Side-chain substitutions in a nanobody against a Micrococcales plasmid stabilization protein

A surface that mixes hydrocarbon with charge poses a chemical problem: a binder must cover the nonpolar side chains without stranding their charged neighbours away from water. The largely helical site considered here, on a plasmid stabilization protein from Micrococcales, is such a surface.

Target sequence: MTARRVVSTRRADEDIVRALEGYLEAEAREAASDLIQALQDARDLLSMHPSLGSARHAAETGILELRSLALRRFPFILFYTDDADAVRIHRVLHSSRDLPAELTGD

Starting nanobody: DVQLQASGGGSVQAGGSLRLSCVASQNILEFYLLGWYRQVPGSQRERVALIAEGLILYAGSVEGRFTISRDNAKNSIYLQMNNLKPEDSAVYYCRAAGRRAYWGQGTQVTVSS

Residues are numbered sequentially along each chain, without an antibody numbering scheme. Every structure, and every gain, loss or lack of change reported here, was estimated by computation rather than measured.

Initially, the nanobody's CDR1 lay against target Leu20, Leu24 and the stretch from Arg29 to Ile36. CDR2 touched Asp13, Val17 and Ile36, while CDR3 formed salt bridges with Glu21 and Glu27. Each candidate carried one nanobody substitution and was compared with the reference, the best design up to that point.

1. Tyr32Glu, in CDR1, was predicted to be strongly deleterious. The tyrosine had packed against target Leu24, Arg29, Ala32, Ser33 and Ile36 and hydrogen-bonded to Ser33. With glutamate, no reliable binding pose emerged. A carboxylate is costly to remove from water and probably could not replace a ring on this largely nonpolar patch.

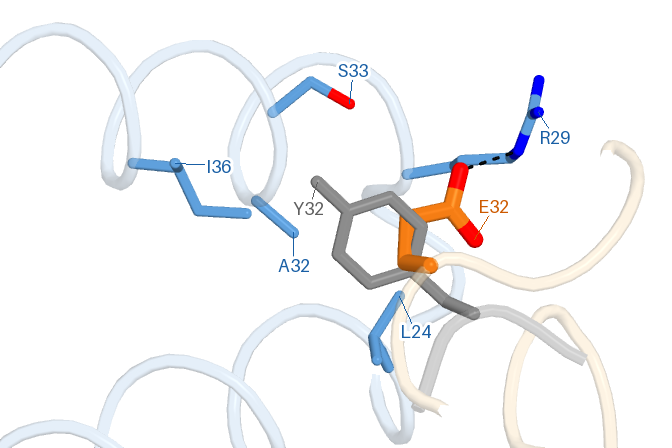
Tyr32Glu beside target Leu24, Arg29, Ala32, Ser33 and Ile36, with the old side chain gray, the new one orange and target residues blue. Only one of the repeated predictions is pictured each time, with dashes for its possible hydrogen bonds; the text counts only contacts that most of the models share.

2. Arg99Lys, in CDR3, was expected to help and became the reference. Both side chains packed against Glu27, in a target loop, and formed a salt bridge with it. The compact charged tip of lysine may have fitted better, but the unchanged contacts did not explain the gain.

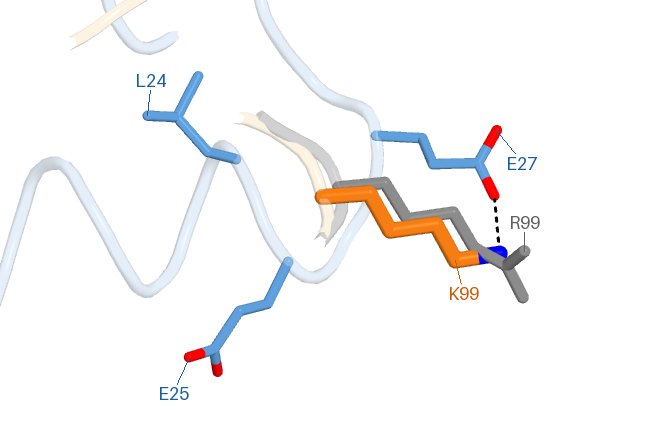
Arg99Lys with target Leu24, Glu25 and Glu27.

3. For Leu57Ser, in CDR2, the prediction was very harmful. Leucine had rested against target Asp13, and the serine candidate had no dependable pose. Although its partner was charged, leucine may have supplied bulk that a small polar side chain could not.

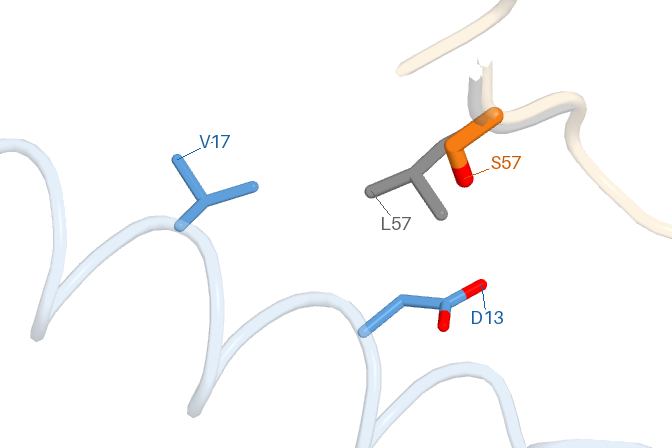
Leu57Ser, laid onto the earlier pose, near target Asp13 and Val17.

4. Tyr32Arg was expected to hurt badly. The model could not place this candidate with confidence. Arginine plausibly lacked the ring's fit between target Leu24 and Ile36, and it would have brought positive charge close to target Arg29.

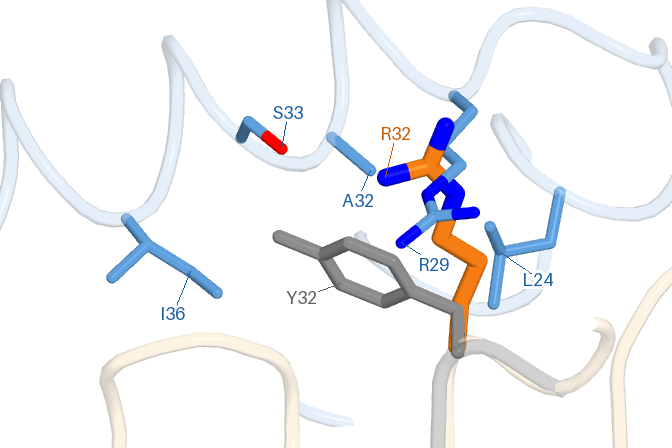
Tyr32Arg, laid onto the earlier pose, among target Leu24, Arg29, Ala32, Ser33 and Ile36.

5. Gly98Ala, in CDR3, was predicted to be deleterious. Glycine had only grazed target Leu24 and Glu25, and alanine only grazed Leu24 and Arg29. Elsewhere, nanobody Leu33 gained packing with target Glu21, and nanobody Glu53 packed against and hydrogen-bonded to target Ser33. These additions left the decline unexplained; the loop may have needed glycine's backbone freedom.

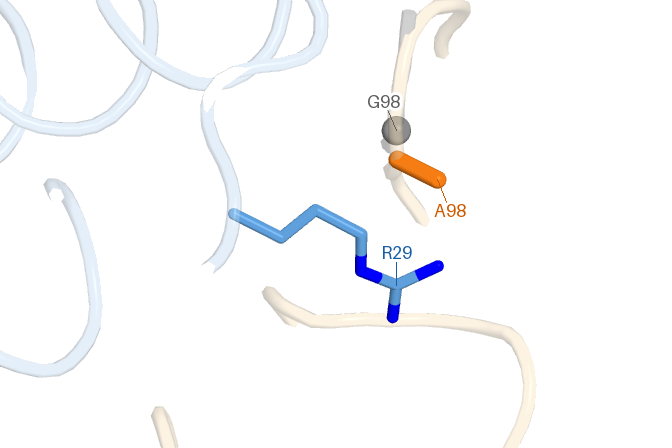
Gly98Ala near target Arg29.

6. Gly54Pro, in CDR2, came out as very harmful in the prediction. Glycine had brushed target Ile36, whereas proline packed against Gln40. Despite other new packing, nanobody Tyr32 lost its hydrogen bonds to target Ser33, and nanobody Leu50 left target Val17. Proline restricts the backbone and may have reshaped the loop at the expense of existing contacts.

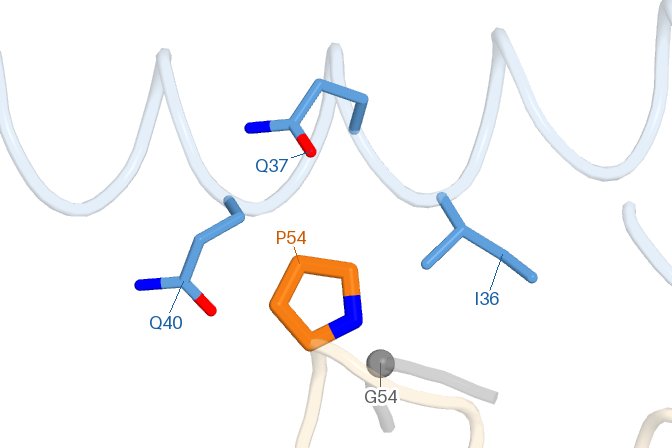
Gly54Pro with target Ile36, Gln37 and Gln40.

7. Tyr32Trp was predicted to be strongly deleterious. No trustworthy pose remained to show the indole in tyrosine's place. Aromatic character alone was therefore insufficient, and the fused rings were perhaps too broad for the space between target Leu24 and Ile36.

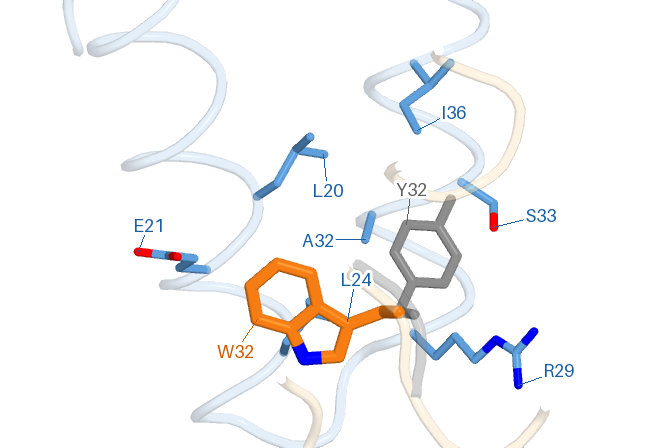
Tyr32Trp, laid onto the earlier pose, with target residues including Leu20, Leu24, Arg29 and Ile36.

8. Leu55Tyr, in CDR2, was expected to hurt considerably. Leucine had packed against target Ile36, but tyrosine met Asp13 and Ile16 in a shifted pose. New contacts formed with target Glu21, while CDR1 lost packing against Leu20 and Arg29. Accommodating the larger ring seemed to pull the nanobody out of register.

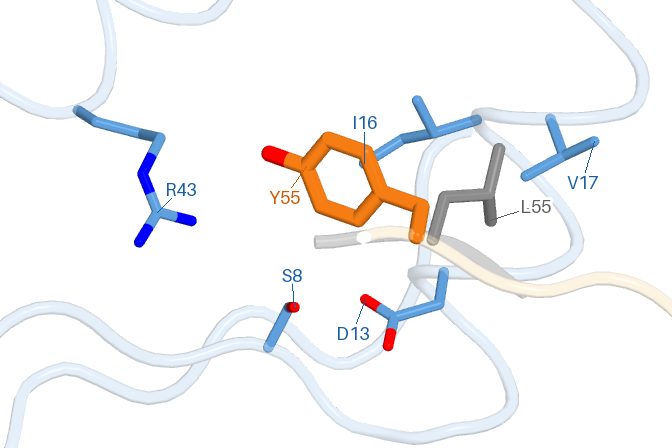
Leu55Tyr, with the old binder laid onto the new pose, near target Asp13, Ile16 and Val17.

9. With Tyr32Lys, the predicted effect was again very harmful. The tyrosine's packing and hydrogen bonds gave way to an uncertain pose. Together with glutamate and arginine, lysine suggested that this patch accepted neither sign of charge in place of the ring.

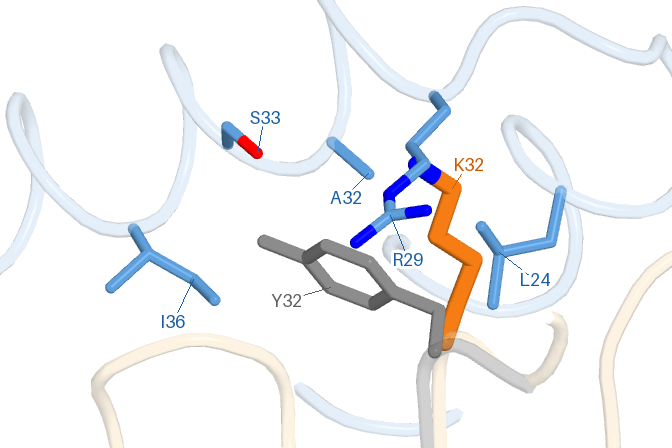
Tyr32Lys, laid onto the earlier pose, among target Leu24, Arg29, Ala32, Ser33 and Ile36.

10. Ala97Arg, in CDR3, was predicted to be beneficial and joined Lys99 in the reference. Alanine had scarcely reached target Leu24. Arginine packed against Glu21 and formed salt bridges with Glu21 and Glu25. These acids lie about a helical turn apart, so a long cationic side chain could span them, which likely accounted for the gain.

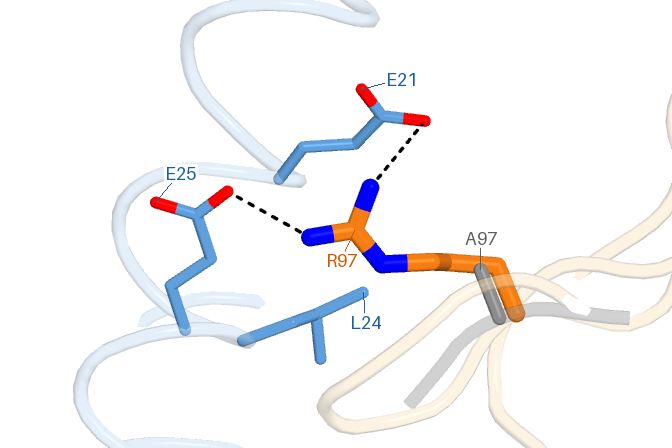
Ala97Arg with target Glu21, Leu24 and Glu25.

11. Lys99Tyr was expected to hurt. Tyrosine packed against target Glu25 and Glu27 but could not keep lysine's salt bridge to Glu27. Wider contact apparently did not compensate for the missing charge on this acidic surface.

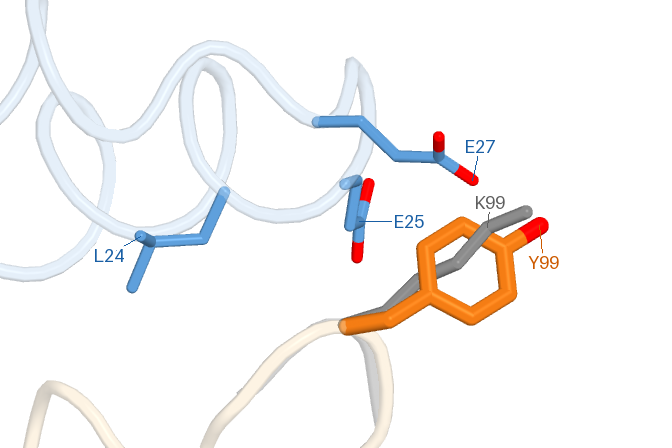
Lys99Tyr with target Leu24, Glu25 and Glu27.

12. The prediction for Lys99Gly was strongly deleterious. Glycine made no stable target contact, giving up both the salt bridge and the packing at Glu27. In CDR1, Glu30 also lost its backbone hydrogen bond to target Arg29, and Tyr32 left target Ile36. Comparison with tyrosine suggested that reach mattered here as well as charge.

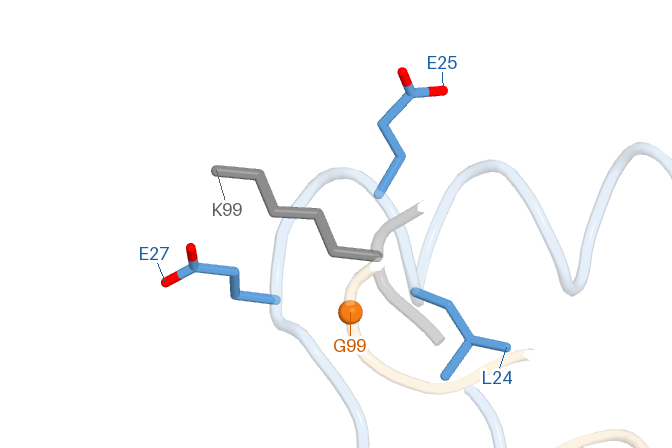
Lys99Gly with target Leu24, Glu25 and Glu27.

13. Leu55Arg was predicted to be very harmful. Arginine retained leucine's contact with target Ile36 and added packing and hydrogen bonds to Ser33 and Gln37. However, the pose shifted, and although salt bridges appeared elsewhere, CDR1 lost contacts with target Arg29, Ala32 and the Ser33 backbone. The new polar interactions probably came at too high a cost to CDR1.

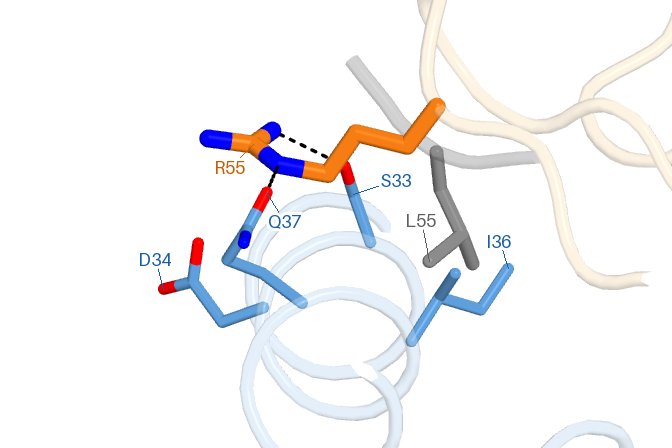
Leu55Arg, with the old binder laid onto the new pose, near target Ser33, Asp34, Ile36 and Gln37.

14. Leu57Tyr was expected to hurt severely. Leucine's packing against target Asp13 was replaced by no credible pose. Since both smaller serine and larger tyrosine fared poorly, the position seemed to favor a medium-sized aliphatic side chain, though size and polarity were not tested separately.

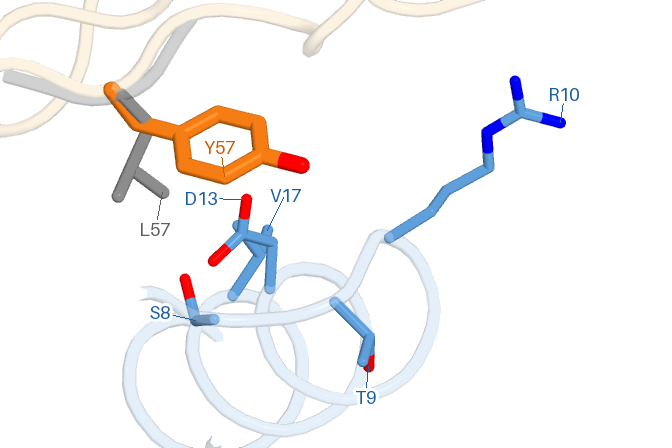
Leu57Tyr, laid onto the earlier pose, near target Arg10, Asp13 and Val17.

15. Glu30Leu, in CDR1, was predicted to be neutral, and the reference kept glutamate. Either residue hydrogen-bonded to target Arg29 through its backbone, which may explain why the side chain mattered little. Nanobody Arg97 lost its salt bridge to target Glu25 without an evident net penalty.

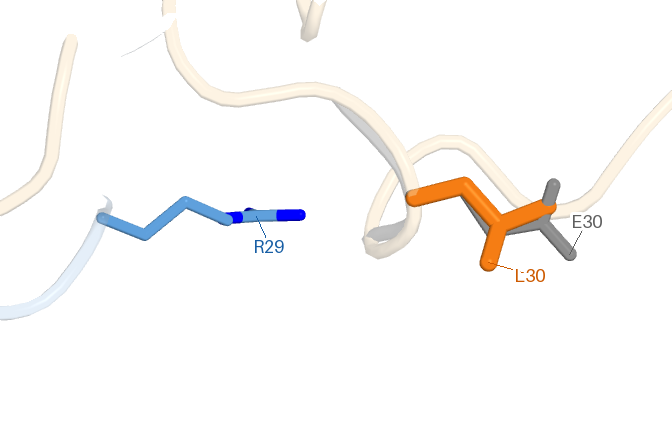
Glu30Leu near target Arg29.

16. Tyr32Phe was predicted to be helpful and was carried forward with Arg97 and Lys99. Phenylalanine packed against target Leu24, Arg29, Ala32, Ser33 and Ile36, giving up tyrosine's hydrogen bonds to Ser33. Nanobody Glu53 now hydrogen-bonded to that serine, the nanobody Leu29 backbone bonded to target Arg29, and nanobody Leu33 packed against target Glu21. The six-membered ring thus appeared to be the important feature, and its hydroxyl dispensable.

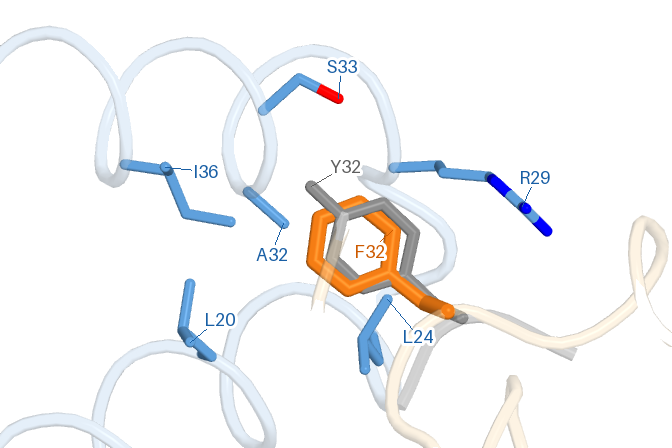
Tyr32Phe among target Leu20, Leu24, Arg29, Ala32, Ser33 and Ile36.

17. Leu55Asn was predicted to be deleterious. Asparagine still touched target Ile36, and framework salt bridges formed with target Arg10 and Asp13. However, nanobody Phe31 lost its backbone hydrogen bond to target Arg29, and packing against Glu21 and Ser33 diminished. An amide of roughly leucine's size was probably a poorer partner for isoleucine's hydrocarbon.

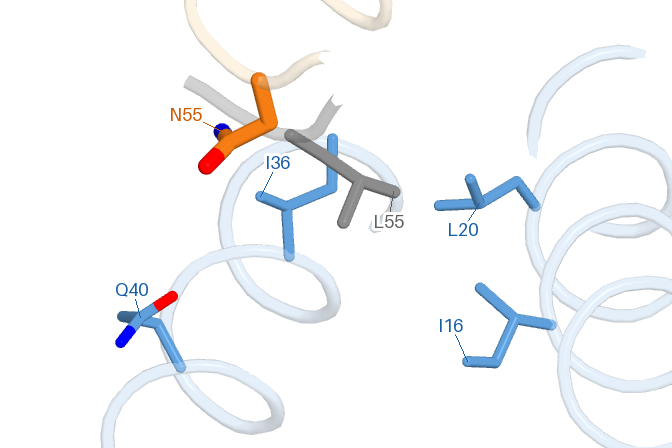
Leu55Asn with target Ile16, Leu20, Ile36 and Gln40.

The best design overall combined Tyr32Phe+Ala97Arg+Arg99Lys. It was predicted to be far better than the starting nanobody, and its interface was modelled with confidence.

Final nanobody: DVQLQASGGGSVQAGGSLRLSCVASQNILEFFLLGWYRQVPGSQRERVALIAEGLILYAGSVEGRFTISRDNAKNSIYLQMNNLKPEDSAVYYCRARGKRAYWGQGTQVTVSS

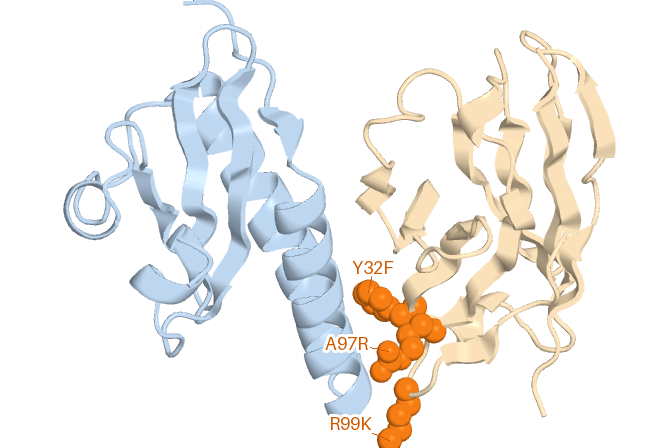
The final complex, with the target pale blue, the nanobody pale orange and the side chains that differ from the start as orange spheres.

For this target, the predictions favored a nonpolar core flanked by positive charge. At nanobody position 32, phenylalanine best covered the target patch around Leu24, Ala32 and Ile36, while charged residues and tryptophan were strongly disfavored. Beside it, nanobody Leu33 packed against target Glu21 and Leu24, and the backbone of positions 29 to 31 held target Arg29.

In CDR3, the predictions favored long cationic side chains: Arg97 for target Glu21 and Glu25, and Lys99 for target Glu27, alongside the untested Arg95 at Glu21. In CDR2, they favored keeping Leu55 against target Ile36 and Leu57 against target Asp13. They argued against larger or more polar replacements for those leucines, against removing the charge at 99, and against proline at 54 or alanine at 98 in place of glycine. Extra contacts were no guarantee of a predicted gain, particularly when they displaced CDR1.